# Side-chain preferences at the interface of a minibinder with XapR

The target is the DNA-binding transcriptional activator XapR from Acetobacteraceae: MGSHQNNAQTDQNLLFRLIVSGQISLTSLVEALAVAEHRNFRKAGETLQISQSSISNRIATLEGIIGFRLFERRNGVHVTYEGQQFLSVINEAVRLMVGVQSSSAGGFLRNILDRFVKYSPYVRLVSGEFAPDLLISGLRQREIDIAFTPDVPPPRTLAHDILCVMPLWTETMMAALSEHDPVAMQDTVTWNDLADHTFLVRREGMGSWLMAQALPYLEQHGAPPRIEHMIVGRDTLLADVVRRQAVALTSAATTSLSVPGVRLLPLAGDPIALTFHALWSRQNHNPALQTLLKLVRTVKPPNVSDAT

The starting design is a minibinder of 67 residues: SKKRRAKAILDAAQQAEDIFQRRMRDIRNDPDFGDDDDDKDLAKDQAKSQYLKVANVILKELERVLS

Here is the predicted structure of the unmutated complex.
Amino acid sequence: MGSHQNNAQTDQNLLFRLIVSGQISLTSLVEALAVAEHRNFRKAGETLQISQSSISNRIATLEGIIGFRLFERRNGVHVTYEGQQFLSVINEAVRLMVGVQSSSAGGFLRNILDRFVKYSPYVRLVSGEFAPDLLISGLRQREIDIAFTPDVPPPRTLAHDILCVMPLWTETMMAALSEHDPVAMQDTVTWNDLADHTFLVRREGMGSWLMAQALPYLEQHGAPPRIEHMIVGRDTLLADVVRRQAVALTSAATTSLSVPGVRLLPLAGDPIALTFHALWSRQNHNPALQTLLKLVRTVKPPNVSDAT
Amino acid sequence: SKKRRAKAILDAAQQAEDIFQRRMRDIRNDPDFGDDDDDKDLAKDQAKSQYLKVANVILKELERVLS
């Protein structure tokens, strides 16, 4: 994910922030779009049934506020390069960027996102799986509207970045093994069963966090576990689990995926509960975010208490 | 007509702005809210979110009418 793409998403939300702060008017944006479409101030005025001078004056005011010109009149009316970027953000559908750290192919998250898409057809839902530090920085910069993760930042970080948190659902940690691994013939696995395996960890998602939760149990056997970090998708990781007779830690949501030769087994003993939370910025004014949050509160499982 | 619908969209944009500004002023001046009241902040955020939803509908409808 490049810095140019991230900057464009940040710029998309700038217009709406300027509107709600009162720095620019919605009517001036309507007028600017009409001028851009017609490439002619007079025709825009005729279409909107307002004077050409009123449009010209309000666009000049808008240009003064945003600090660059939207139009130039060299060889007719043309949208400037900066104007094309500014106005293209207006024309895009409302976007909701969801950061995930578990599979959205099943379980509670799938149910929520499927219902959201059904009830919000004007919104372009975009999902991304991120490394933990990129998830938090994306929320702070409003490049990610909402995240679903078991890895909740400490209260100091939540306060500093003005992040809200809401507990939603719980999953159980699972071990992914080759079906041909002798250990996979059991109904559950112990940490001792796994101690001599190589653990494969994806950069994206919650793999590093899961390994951190597992390390105290694995290190009780003396030697630290062998861990290999990989830059691959989840399906490739699980194929390598089979090919190498390695192990990957994951959650119950992964049972929604069908990867040949993989068995998912719960850990024996007291389960490690993975409580997934929604995280978002209190200062995020994306209307699609508020719609999603209302839906989440409607279907929230009864066994999860609010953290705030 | 196309001109009639485009004018109605501009008028709706002005009305949405006026409603939003009035709502924000009413929240700021409401004696039932304290200056640091979380309910006041929530009311402001709800008004902003509602306004942005309406703004997006207006801008998308304009694109359709003008195309």

The binder lays two helices across a largely helical site. Helix 1 runs from target residues E46–I50 past T27 and L26 to V20. Helix 2 covers a hydrophobic surface that includes the target's F16, I19, L26, V30, L33 and I90. Every structure and effect described here is predicted, and none rests on a binding measurement. Each design is made from, and compared with, the best one so far, called the reference.

## The L26–V30 surface and its edges

The first design carries A13→V, replacing a helix 1 alanine that rests on target L26 and T27. Predicted affinity declines from the reference. No reliable binding pose emerges, so the valine's contacts are unknown. A β-branched side chain may be too bulky where the helix lies this close to the target, and A13 stays.

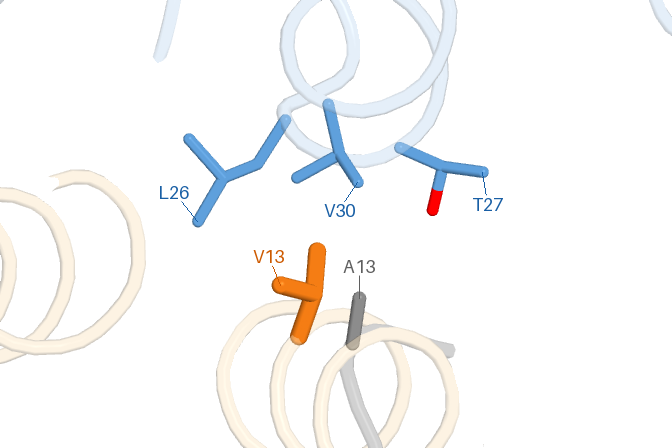
A13→V beside target L26, T27 and V30, with the old side chain in gray, the new one in orange and target residues in blue. Dashes in these pictures mark polar contacts in a single prediction; the discussion ignores those that don't recur across predictions.

Near the end of helix 2, E63→M replaces a glutamate that only grazes target N91. With this mutation, affinity is expected to rise. The methionine lies against target L33, and a flexible nonpolar chain probably covers that leucine better than a carboxylate can. This design becomes the reference.

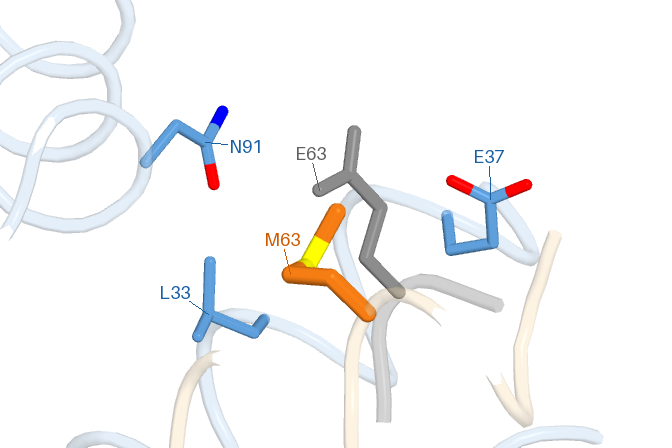
E63→M with target L33, E37 and N91.

E17→T alters a helix 1 glutamate that contacts target S25 and hydrogen-bonds to the backbone of L26. The computed result is weaker binding. Threonine hardly reaches L26 and the hydrogen bond is gone, apparently a greater loss than new contacts from binder Y51 to target V20 and binder R64 to target Y122 can offset. E17 is retained.

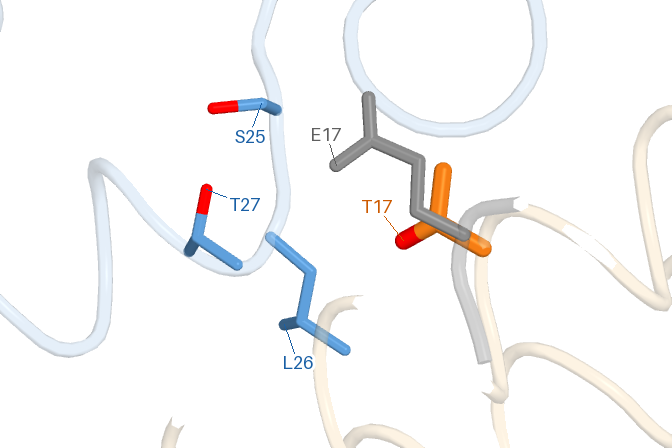
E17→T with target S25, L26 and T27.

A6→L enlarges an alanine that sits against target T47. Once it is in the sequence, predicted affinity is lower. Leucine finds no partner beyond T47, while at the far end binder L66 shifts from target A34 to L33. The added bulk may displace the binder without burying much surface, and the mutation is dropped.

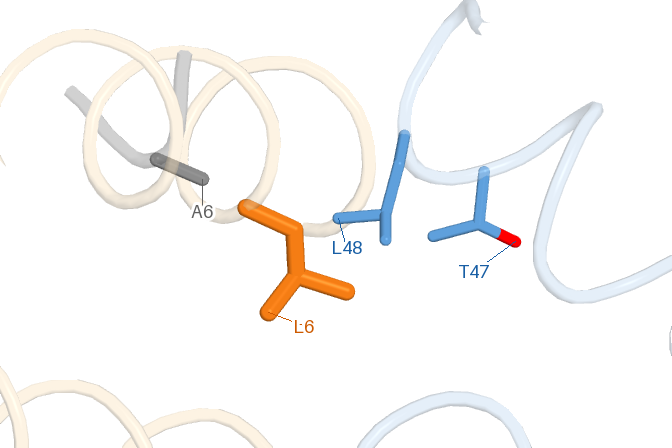
A6→L with target T47 and L48.

In helix 2, I58→W replaces an isoleucine in marginal contact with target L26 and V30. Modelled affinity falls below that of the reference. The tryptophan makes no stable contact with the target, and binder A13 loses target T27. The ring may disturb how the binder's helices sit together, so I58 remains.

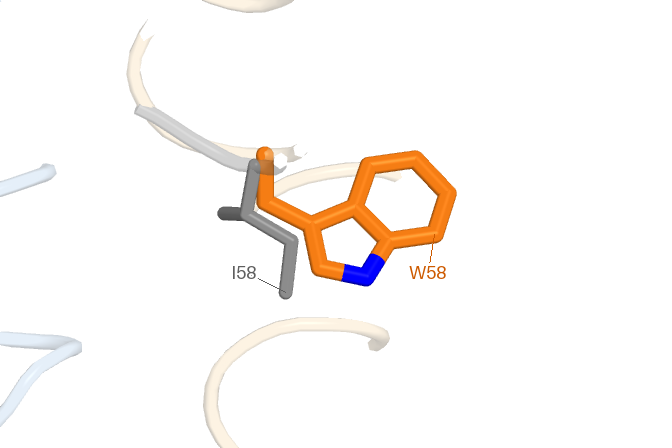
I58→W, with the old binder laid onto the new pose and no target residue near enough to be drawn.

## The flanks of the site, from V20 to K294

The next design combines F20→Y + K53→H. Binder F20 lies against target V20, while K53 has no steady partner in the current reference. With both mutations, affinity is predicted to rise sharply. Tyrosine keeps the contact and adds a hydrogen bond to the V20 backbone, and histidine settles against target Y122. Elsewhere, binder L42 reaches target L295 and binder N56 hydrogen-bonds to the backbone of target N91. Both the added hydroxyl and the pairing of rings are plausible contributors, but their shares cannot be separated. The pair enters the reference.

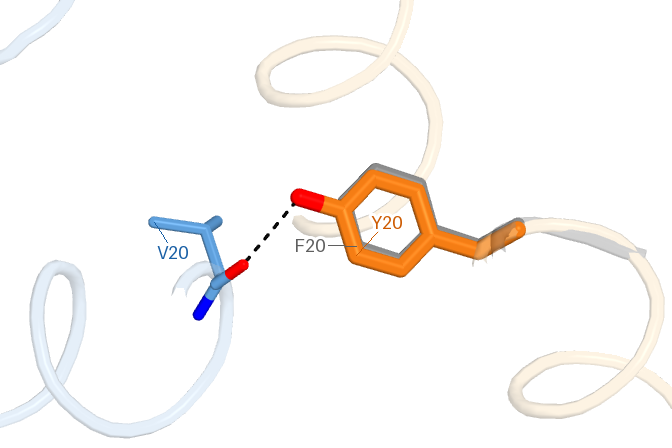
F20→Y at target V20, with the old binder laid onto the new pose.

L42→F changes the helix 2 leucine that now touches target K294 and L295. Computed binding is essentially unaltered. Phenylalanine contacts target T291 and K294, binder D38 gains a backbone hydrogen bond with K294, and binder K48 reaches target P287. However, binder D41 loses K294, binder D45 loses its salt bridge to that lysine, and binder Q46 leaves target Y119. Gains and losses seem to cancel, and the reference keeps L42.

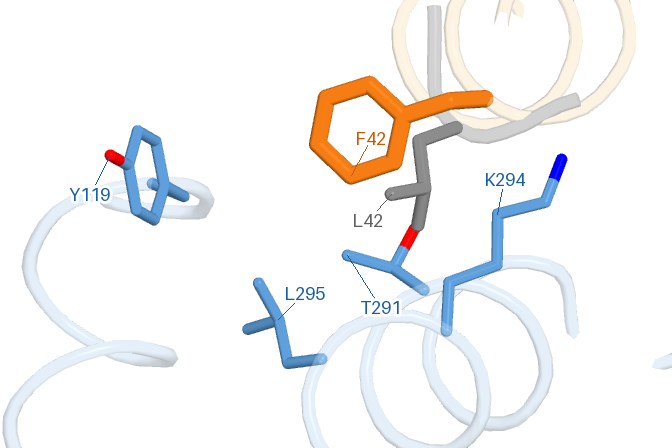
L42→F with target Y119, T291, K294 and L295.

L10→Y + Y51→W enlarges a residue on each helix. Binder L10 nestles among target T27, V30, L48 and I50, and binder Y51 lies on target I19 and L26. With the pair in place, expected affinity is lower. Both replacements keep the old partners: Y10 adds hydrogen bonds to target E31 and R58, and W51 adds target V20. Yet binder K3, A6 and A13 lose their respective contacts with target Q49, T47 and T27. This suggests that added bulk lifts helix 1, though neither mutation can be blamed individually. Neither is kept.

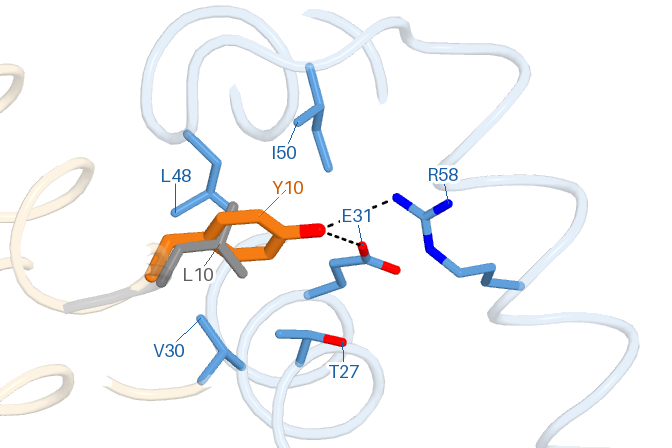
L10→Y with target T27, V30, E31, L48, I50 and R58.

Y20→M + S67→K replaces the tyrosine bonded to the target's V20 backbone and the terminal serine that brushes target E37. Predicted affinity declines. Methionine scarcely touches V20 and cannot donate the hydrogen bond, while lysine contacts E37 without forming a salt bridge. Losing the tyrosine is the likelier cause, although the mutations are not tested separately here. The reference stands.

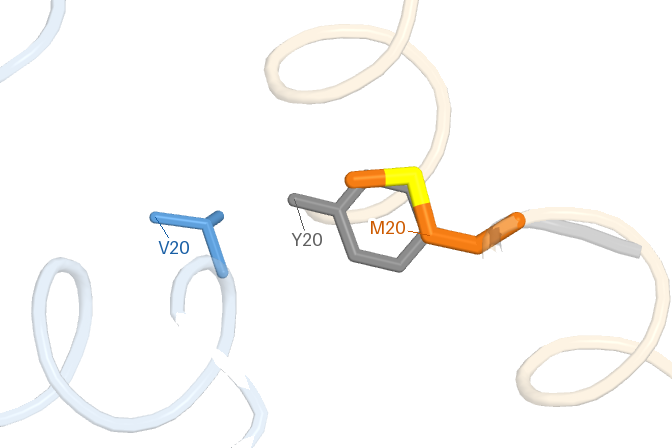
Y20→M at target V20.

D45→A + S49→L changes successive turns of helix 2. Binder D45 forms a salt bridge with target K294, whereas S49 only skims target S120, Y122 and V123. The computation gives tighter binding. Alanine rests on target P287, and leucine fits among target V94, V123, P287 and A288. Filling this nonpolar hollow probably outweighs the loss of the salt bridge, which may be worth little when exposed to water. The two mutations are carried forward together, their separate effects unknown.

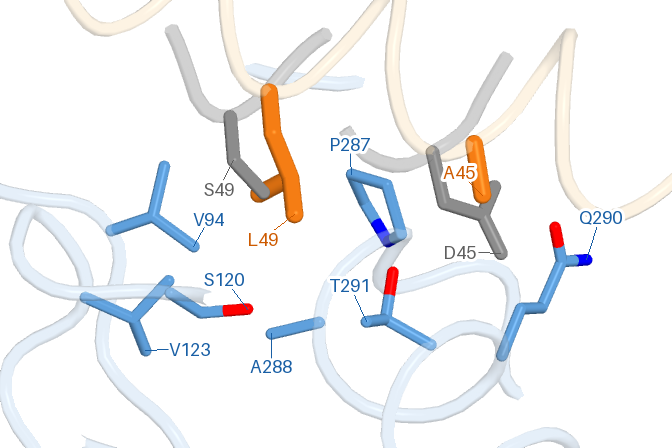
S49→L + D45→A with target V94, S120, V123, P287, A288, Q290 and T291.

## Around L26 and L33

E17→D shortens the glutamate that touches target S25 and bonds to the L26 backbone, while preserving its charge. With aspartate here, predicted affinity is lower. It hydrogen-bonds to the backbone of both target L26 and T27, and binder I58 gains L26 as binder Y51 loses it. The shorter chain may have to pull helix 1 inward to make its bonds, at a cost to packing. Taken with the threonine result, this suggests that reach matters as well as hydrogen bonding, and E17 stays.

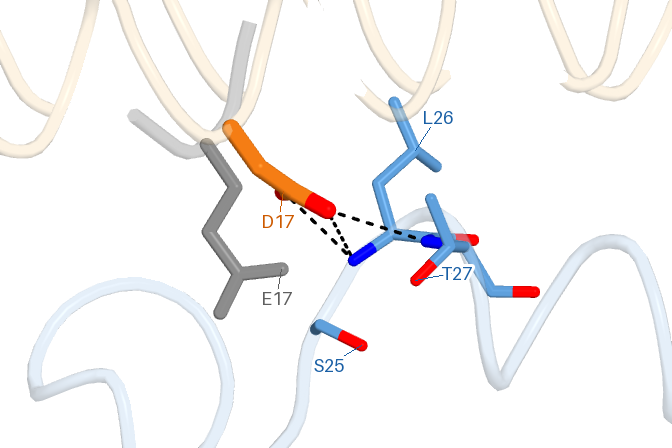
E17→D with target S25, L26 and T27.

L59→I rearranges a helix 2 side chain that contacts target L29, V30, L33 and I90. Modelled affinity shows no real departure from the reference. Isoleucine keeps L33 and I90, gives up L29 and V30, and picks up target N91. The surface appears to tolerate either aliphatic shape, and L59 is retained.

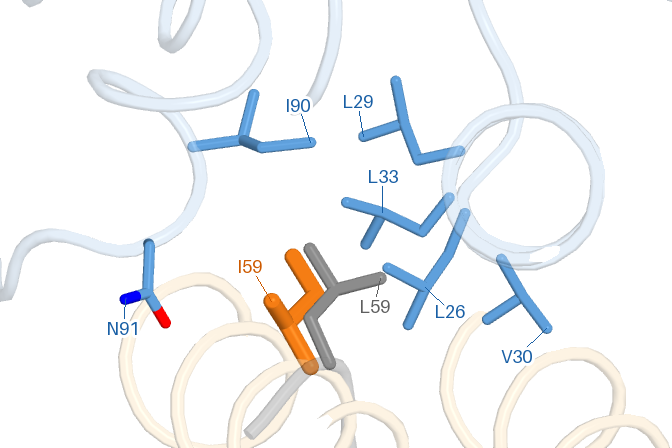
L59→I with target L26, L29, V30, L33, I90 and N91.

A6→L + Y51→W again replaces the alanine on target T47 and the tyrosine on target I19 and L26. Should the binder carry both, its affinity is predicted to fall steeply. As before, leucine touches only T47 and tryptophan adds V20. Binder Q50 and I58 gain target Y122 and L26, respectively, but binder L59 loses target V30 and L33, and binder L42 loses target K294, suggesting that helix 2 is unseated. A6→L alone was unfavorable in an earlier reference, while the tryptophan's own share remains uncertain. Both are discarded.

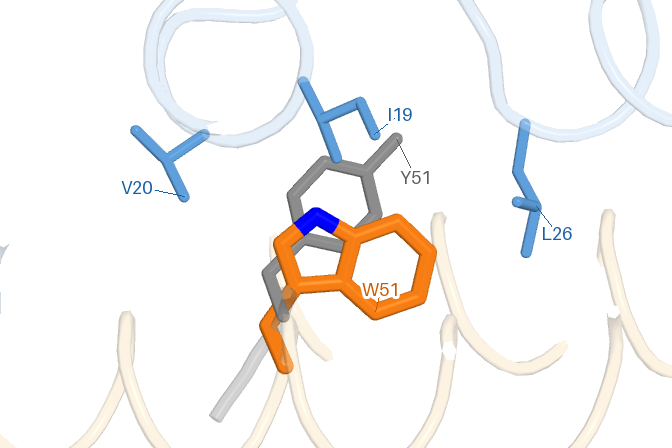
Y51→W with target I19, V20 and L26.

E17→K + Y51→H alters the glutamate bonded to the target's L26 backbone and the tyrosine covering target I19 and L26. Computed binding is much weaker. No dependable pose is found, so any explanation is tentative. Lysine cannot accept a backbone hydrogen bond as glutamate can, and histidine offers less nonpolar surface than tyrosine. Either could contribute, and the reference is unchanged.

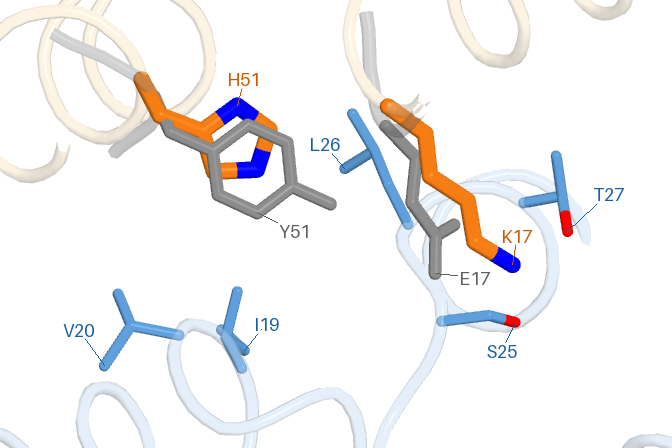
Y51→H + E17→K, laid onto the earlier design's pose, with target I19, V20, S25, L26 and T27.

## The interface as a whole

The best design carries F20→Y + D45→A + S49→L + K53→H + E63→M. It is predicted to bind far better than the starting design, with a confidently modelled interface.

Its sequence is: SKKRRAKAILDAAQQAEDIYQRRMRDIRNDPDFGDDDDDKDLAKAQAKLQYLHVANVILKELMRVLS

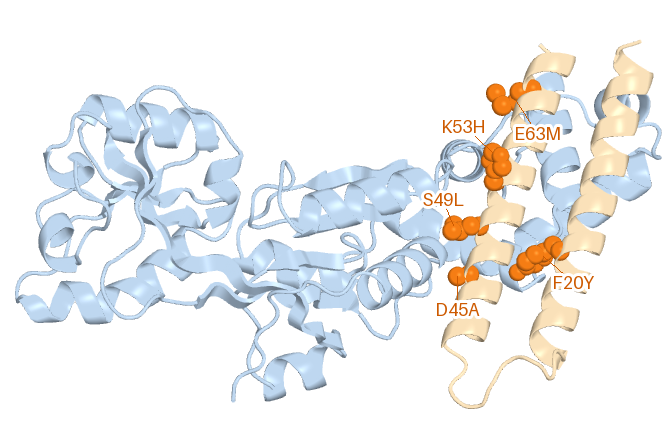
The final complex, with the target in pale blue, the binder in pale orange and the side chains that differ from the start as orange spheres.

The predictions favor a hydrophobic center built from side chains of moderate size. Binder L10 sits among target T27, V30, L48 and I50, while binder Y51 and L52 cover the target surface formed by F16, I19, V20 and L26. Leucine or isoleucine serves at binder position 59, and methionine at 63 extends coverage of target L33. On the flank, the favored combination is alanine at 45 with leucine at 49, toward target P287 and V123. Position 42 accepts leucine or phenylalanine.

The preferred polar contacts are to the target's backbone: binder E17 to L26, Y20 to V20 and N56 to N91. The tyrosine is favored together with histidine at 53, which faces target Y122.

The models argue against enlarging the binder's alanines at 6 and 13, shortening E17, or placing tryptophan at 58. Larger rings at 10 and 51, methionine at 20, and lysine at 17 with histidine at 51 appear only in unfavorable combinations and warrant caution. Across these designs, a new local contact is a poor guide to predicted affinity when other parts of the helices lose their hold on the target.